# A minibinder at the surface of dUTPase

The target is dUTPase, with the sequence: MTIEQMYEMQKELDAKIIKEKGLEGQDLLPNTVLALQVEIGELANEWRGFKHWSNDREPRTKAPITAWGEPYRNPLLEEYVDCLHFFLSLARQIELPVDDLYAPGPDEMVKGSTTYVFTEILHHVGGVSLQKDTYYRKTALRLGLWIFYSLGEHRLGFTFEQIAEAYAAKNAVNHERQANGY

The starting design is a minibinder of 66 residues: MTKEEKFQKNLERAAKDVEKIFGKESAEEFKKLAEELKKAGVNISPQHLLSLVLDALQRKKEEKER

The two are predicted to dock like this:
Amino acid sequence: MTIEQMYEMQKELDAKIIKEKGLEGQDLLPNTVLALQVEIGELANEWRGFKHWSNDREPRTKAPITAWGEPYRNPLLEEYVDCLHFFLSLARQIELPVDDLYAPGPDEMVKGSTTYVFTEILHHVGGVSLQKDTYYRKTALRLGLWIFYSLGEHRLGFTFEQIAEAYAAKNAVNHERQANGY
Amino acid sequence: MTKEEKFQKNLERAAKDVEKIFGKESAEEFKKLAEELKKAGVNISPQHLLSLVLDALQRKKEEKER
């Protein structure tokens, strides 16, 4: 599954939510930006590395689904794809096509501590809402998303295949929730 | 795509963003800075450089508009 396919899947889910909640014509951008910032915080909470006051600072990548332990889920990856859902929703809302994103380098990664990388992402995401200039909004989202890809690949150790599979699974759950009135 | 070709593609994208927001002069200054840093051996991508300077460019623009 490609990023273009994920983007189209996200557009379908967004359209369903808008219709079912009666949100047609409403500017959802400020809410979506805040929701993304909250989810980035949830991702950081599963990463745990910034919690210098705790002895439990390892990422949460394996949690039981049942009382018997198996099958396991990956909470860190789940929060990562929750963020990705909101990034793609924002791209749709500001009309930023996915083929207009930065081309990532195989050896390039964002410099600095992982804590700083989280802060950088949060900062640019805030700029999508707080700035009125359409080109600024697109630039901020393009930067934030590129840094977010670097976080996943180079700091959290995810492959694109892992992300794509988890995104599809979460998208299916979100569709089911809408069908059931949540 | 070679590493050099990727650098130039991302530089063109970043410089276009600077031009649309801050004007052609700012875009040329940004491009010159990116090339100077590369020539000096600083390993920083154009998009990461833009990430680091975006706030300063925006503050300068806002001061001029006051």
């Amino acid at each position: 599954m490609t990023i273009e396919q994920m983007y189209e899947m996200q557009k379908e889910l967004d359209a369903k939510i808008i219709k079912e909640k009666g949100l047609e014509g409403q500017d959802l951008l400020p809410n979506t930006v805040l929701a993304l910032q909250v989810e980035i915080g949830e991702l950081a909470n599963e990463w745990r590395g910034f919690k210098h006051w705790s002895n439990d600072r390892e990422p949460r990548t394996k949690a039981p689904i049942t009382a018997w332990g198996e099958p396991y889920r990956n909470p860190l990856l789940e929060e990562y794809v929750d963020c990705l859902h909101f990034f793609l929703s924002l791209a749709r809302q500001i009309e930023l096509p996915v083929d207009d994103l930065y081309a990532p380098g195989p050896d390039e990664m964002v410099k600095g501590s992982t804590t700083y990388v989280f802060t950088e992402i949060l900062h640019h995401v805030g700029g999508v809402s707080l700035q009125k200039d359409t080109y600024y909004r697109k630039t901020a989202l393009r930067l934030g998303l590129w840094i977010f890809y670097s976080l996943g690949e180079h700091r959290l150790g995810f492959t694109f295949e892992q992300i794509a599979e988890a995104y599809a699974a979460k998208n299916a759950v979100n569709h089911e929730r809408q069908a059931n009135g949540y | 795509m070679t590493k050099e070709e990727k650098f130039q593609k991302n530089l063109e994208r970043a410089a276009k963003d600077v031009e649309k927001i801050f004007g052609k002069e700012s875009a040329e200054e940004f491009k010159k800075l990116a090339e100077e840093l590369k020539k000096a051996g600083v390993n920083i991508s154009p998009q990461h450089l833009l990430s680091l300077v975006l706030d300063a460019l925006q503050r300068k623009k806002e001061e001029k508009e006051r």

Every structure and every effect on binding described here comes from computation, not measurement.

## Helices 1 and 3 and the target's tyrosines

With histidine in place of the binder's Ile21, the first mutant is a far poorer predicted binder than its parent, the best design so far. Ile21, in helix 1, nestles against the target's Tyr135, Tyr136 and Thr139, whereas the mutant cannot be placed on the target with confidence. A flat, polar ring probably substitutes badly for a branched hydrocarbon here.

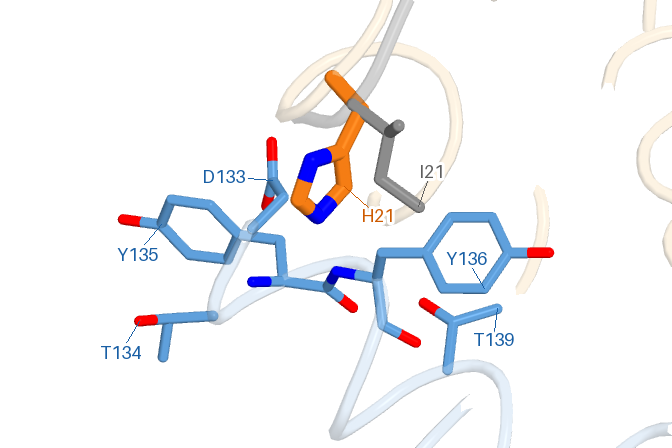
Histidine in place of Ile21, laid onto the parent's pose near the target's Tyr135, Tyr136 and Thr139, with the old side chain gray, the new one orange and target residues blue. The close-ups each come from a single predicted structure, whose polar contacts are dashed; the text counts only contacts that most of the models share.

Valine in place of Ile21, together with tyrosine in place of Leu50 in helix 3, ranks far lower. Again no reliable pose emerges. Valine may be too short for the tyrosine patch, or tyrosine too bulky where Leu50 meets the target's Leu143; the pair does not separate these possibilities.

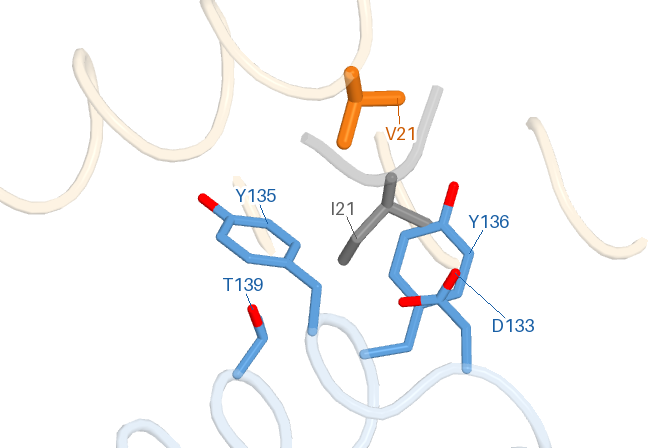
Valine in place of Ile21, with the target's Tyr135, Tyr136 and Thr139.

Methionine in place of Leu52 and phenylalanine in place of Asp55 leave predicted binding essentially unchanged. Leu52 only grazes the target's Tyr116 and Glu120, and methionine makes no lasting contact. Phe55 trades a hydrogen bond to the target's His123 for packing against that ring, perhaps an even exchange. The parent is kept.

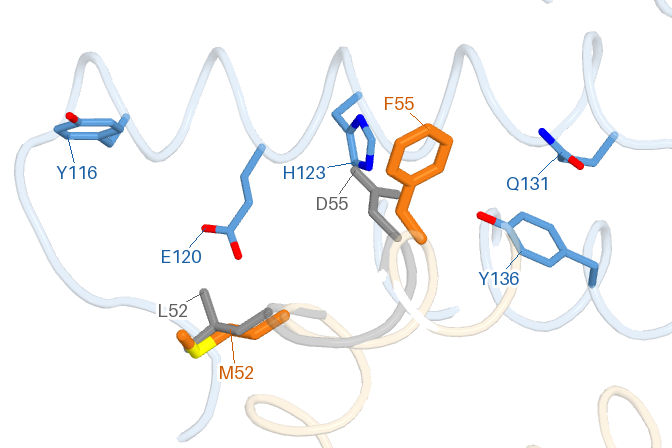
Phenylalanine in place of Asp55 and methionine in place of Leu52, with the target's Tyr116, Glu120 and His123.

Tryptophan in place of Ile21 sharply reduces predicted binding. Like histidine, it leaves the pose uncertain. Since tryptophan is largely nonpolar, the site beside the target's tyrosines seems to demand the right size and shape as well as hydrophobicity.

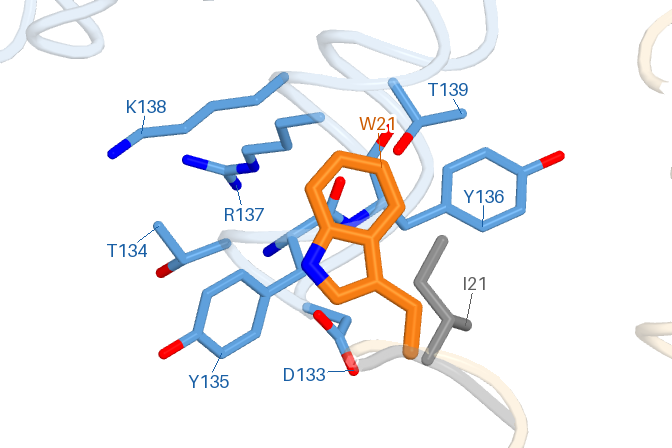
Tryptophan in place of Ile21, laid onto the parent's pose near the target's Tyr135, Tyr136 and Thr139.

## Along helix 3

The mutant with methionine in place of Lys61 is predicted to bind worse. Lysine forms a salt bridge with the target's Asp133, while methionine, similar in length but uncharged, finds no steady partner. Losing the charge pair is the likely cost.

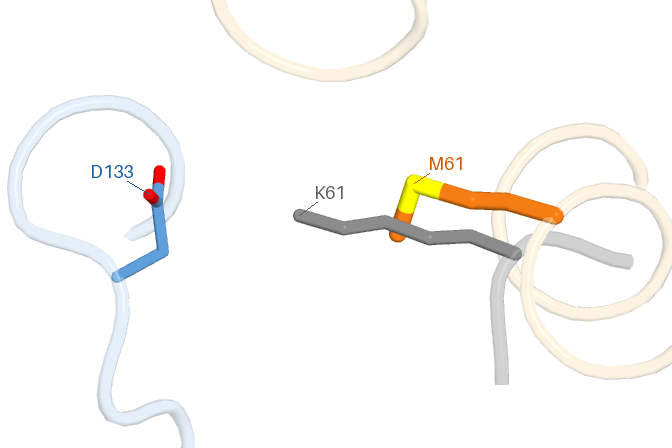
Methionine in place of Lys61, with the target's Asp133.

Tyrosine in place of Gln47, combined with leucine in place of Ser51, lowers predicted affinity. Gln47 lies against the target's Tyr102 and Trp146; tyrosine keeps Trp146, reaches Pro104 and Leu143, and hydrogen-bonds to Arg142. Leu51 touches the target's His124 and Ile147 but cannot make serine's hydrogen bonds to Glu120 and His124. Those polar groups may be left poorly satisfied, although neither change is tested alone.

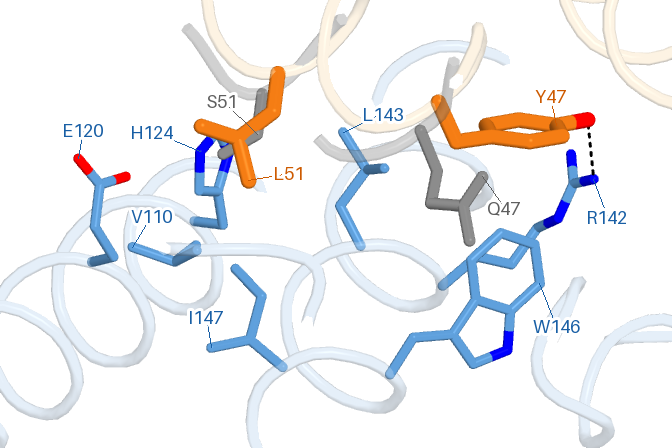
Tyrosine in place of Gln47 and leucine in place of Ser51, with the target's Glu120, His124, Arg142, Leu143 and Trp146.

With proline in place of Asn43 and phenylalanine in place of Gln47, the design ranks about level with the parent. Either residue at loop position 43 merely brushes the target's Lys111. Phe47 settles among the target's Pro104, Met109, Leu143 and Trp146, a chemically suitable setting, but the binder's Asn10 and Arg13 lose their packing against the target's Tyr102. Gains and losses may cancel, and neither change is kept.

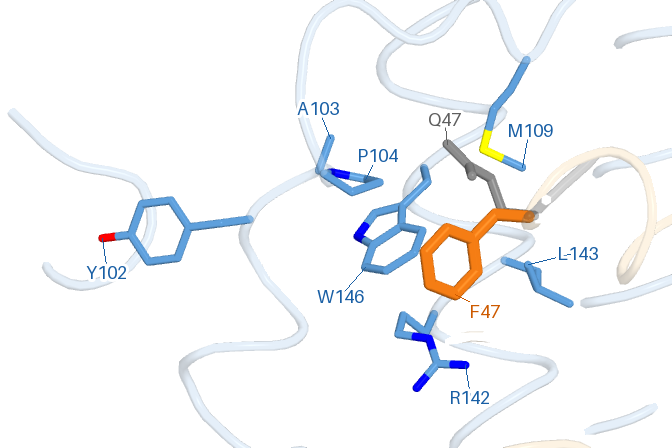
Phenylalanine in place of Gln47, with the target's Pro104, Met109, Leu143 and Trp146.

Serine in place of Leu50 and lysine in place of Leu54 make a much poorer predicted binder. The leucines rest on the target's Leu143 and Tyr136, respectively. In the mutant the binder shifts: Ser50 hydrogen-bonds to the target's Glu120 and His124, Lys54 forms a salt bridge with Glu120, and the binder's Ile21 leaves Tyr135 and Thr139. The new polar pairings apparently cannot repay the lost hydrophobic contact.

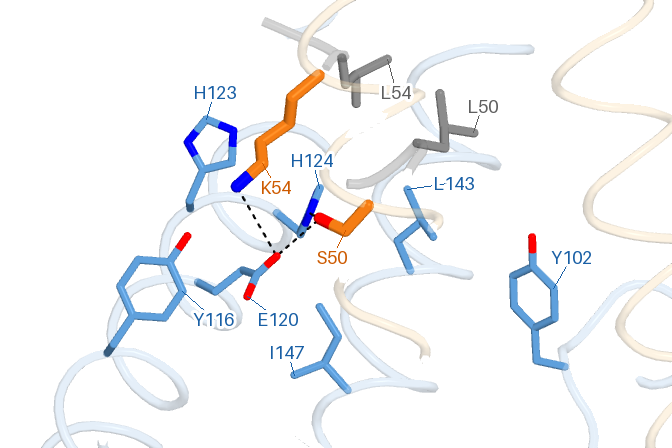
Serine in place of Leu50 and lysine in place of Leu54, with the target's Glu120, His124 and Leu143.

Predicted binding is reduced by aspartate in place of Glu62. Neither residue is in steady touch with the target, so direct contacts do not explain the result. Aspartate is less favorable in helices than glutamate, which could matter.

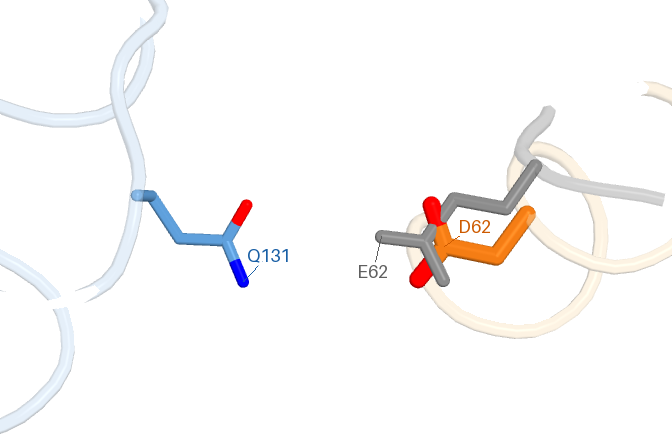
Aspartate in place of Glu62, with the target's Gln131.

Phenylalanine in place of Gln47, paired with tyrosine in place of His48, gives a better predicted binder. Phe47 again lies among the target's Pro104, Met109, Leu143 and Trp146. His48 touches the target's Val110, Lys111 and Trp146 and hydrogen-bonds to Glu120; tyrosine preserves that bond while lying against Met109, Lys111 and Glu120. Its ring and hydroxyl plausibly suit this partly polar surface. The earlier Phe47 mutant brings no gain, which hints at a role for Tyr48, but no mutant isolates it. Both changes pass into the new parent.

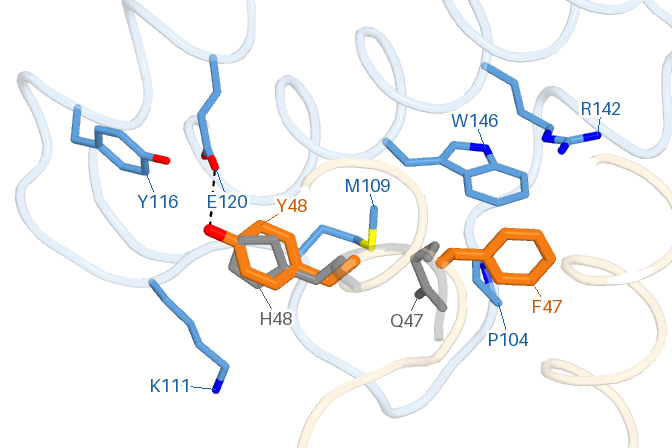
Tyrosine in place of His48 and phenylalanine in place of Gln47, with the target's Pro104, Met109, Lys111, Glu120 and Trp146.

## Positions set back from the target

A mutant carrying tryptophan in place of Phe7 and glutamate in place of Arg59 ranks higher. Neither original residue has a stable target contact; Trp7, in helix 1, only skims the target's Asp107, and Glu59, in helix 3, remains unengaged. Elsewhere, the binder's Asn10 gains a hydrogen bond to the backbone of the target's Gly105 and its Ile44 meets Lys111, while its Gln58 loses Gln131. The benefit may be indirect and cannot be assigned to either change. This mutant becomes the parent.

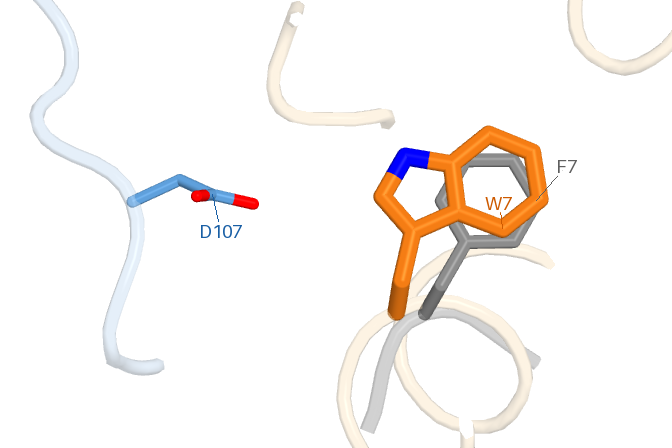
Tryptophan in place of Phe7, with the target's Asp107.

Predicted affinity is about the same with threonine in place of Val53. These similarly shaped side chains both make no regular contact with the target from this position in helix 3, which may explain the indifference. Valine stays.

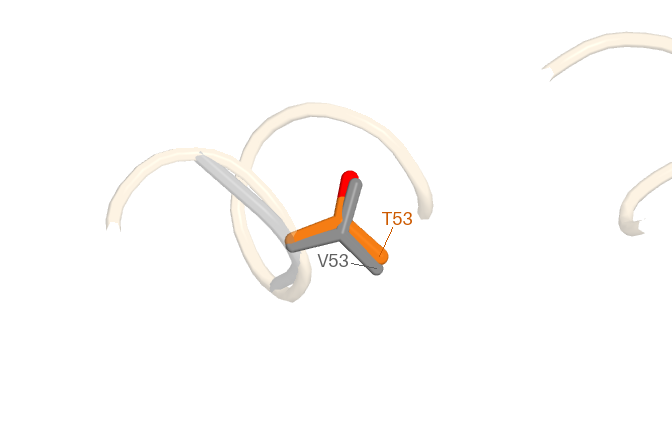
Threonine in place of Val53, with no target residue close enough to be drawn.

## The target's loop, His123 and Arg142

With leucine in place of Asn10 and isoleucine in place of Arg13, both in helix 1, the binder is predicted to bind far worse. Leu10 loses the hydrogen bond to the backbone of the target's Gly105. Ile13 removes a positive charge close to the target's Arg142 but scarcely reaches that residue. Any relief of repulsion appears to be outweighed, perhaps because nonpolar side chains are ill suited to this polar stretch.

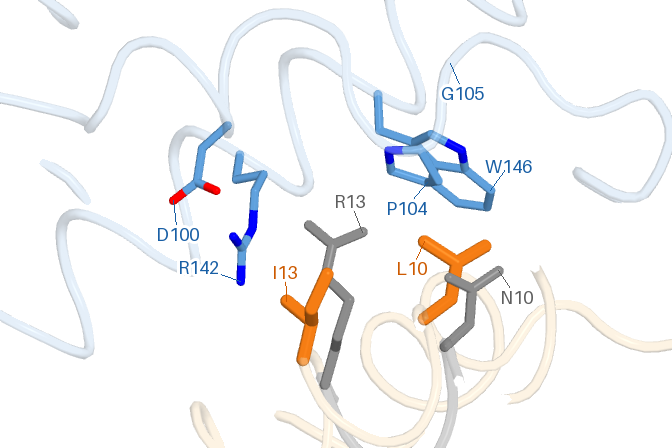
Isoleucine in place of Arg13 and leucine in place of Asn10, with the target's Asp100, Gly105 and Arg142.

Threonine in place of Asn43 and tyrosine in place of Asp55 together rank lower. In this parent, the backbone of Asn43 hydrogen-bonds to the target's Lys111, and Asp55 both touches and hydrogen-bonds to the target's His123. The mutant retains the packing against His123 but neither bond. An aromatic residue at 55 is tolerated in the earlier phenylalanine mutant, so the ring alone may not be responsible.

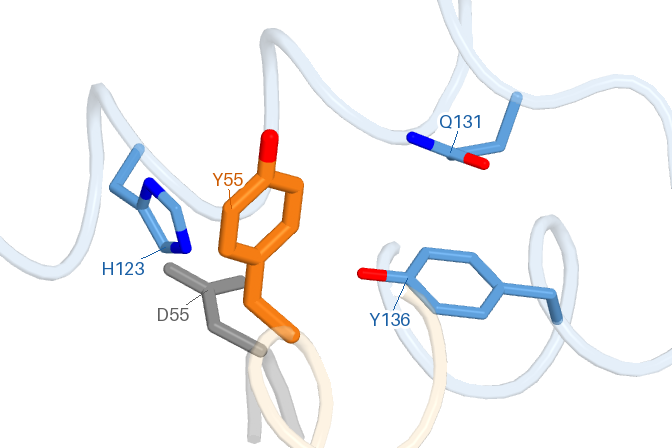
Tyrosine in place of Asp55, with the target's His123, Gln131 and Tyr136.

Tyrosine in place of Asp17 greatly lowers predicted affinity. From helix 1, aspartate forms a salt bridge with the target's Arg142; with tyrosine, no dependable pose is found. The lost negative charge, the added bulk or both could account for this.

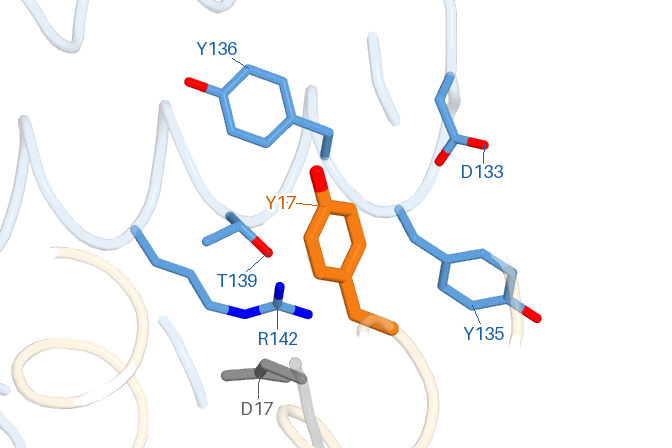
Tyrosine in place of Asp17, with the target's Tyr135, Thr139 and Arg142.

Predicted binding is improved by aspartate in place of Asn10. Like leucine, aspartate gives up the bond to the target's Gly105 and has no steady target contact, so that bond is apparently dispensable. Its neighbors engage instead: the binder's Lys3 forms a salt bridge with the target's Asp107, and its Lys6 and Arg13 hydrogen-bond to the backbones of Ala103 and Asp100, respectively. Some contacts with the target's Pro106 and Lys111 are lost. The new negative charge may help position the basic side chains of helix 1, and the change is kept.

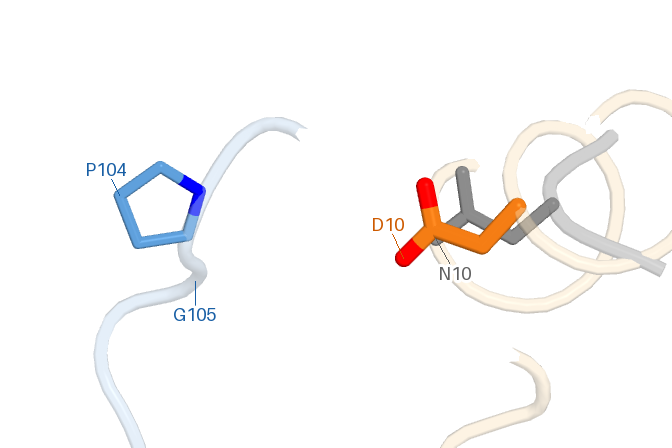
Aspartate in place of Asn10, with the target's Pro104 and Gly105.

## The interface as a whole

The best design carries Trp7, Asp10, Phe47, Tyr48 and Glu59. It ranks far higher than the starting design, and its interface is predicted with confidence.

Its sequence is: MTKEEKWQKDLERAAKDVEKIFGKESAEEFKKLAEELKKAGVNISPFYLLSLVLDALQEKKEEKER

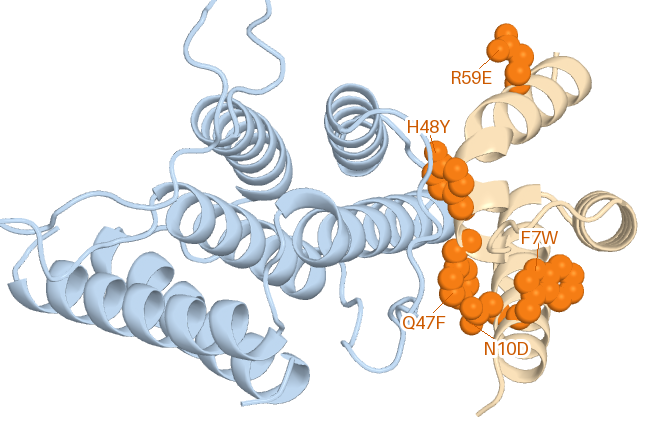
The final complex, with the target pale blue, the binder pale orange and the side chains that differ from the start as orange spheres.

The predictions favor aliphatic side chains at the center: isoleucine at binder position 21 against the target's Tyr135, Tyr136 and Thr139, and leucines at 50 and 54 against Leu143 and Tyr136. They also favor the aromatic pair Phe47 and Tyr48, which in the final model both meet the target's Trp146, with the tyrosine hydrogen-bonded to Glu120.

Around this center, the models favor complementary charges: the binder's Asp17 opposite the target's Arg142, and Lys61 opposite Asp133. Lys3 and Arg13 face the target's acidic Asp107 and Asp100, helped perhaps by aspartate at binder position 10. Serine at 51 and aspartate at 55, beside the target's His124 and His123, are reasonable to retain, though the evidence comes only from paired changes.

The substitutions to avoid, on these predictions, are rings at binder position 21, polar replacements for both central leucines, nonpolar residues at 10 and 13 together, removal of the charge at 17 or 61, and aspartate at 62.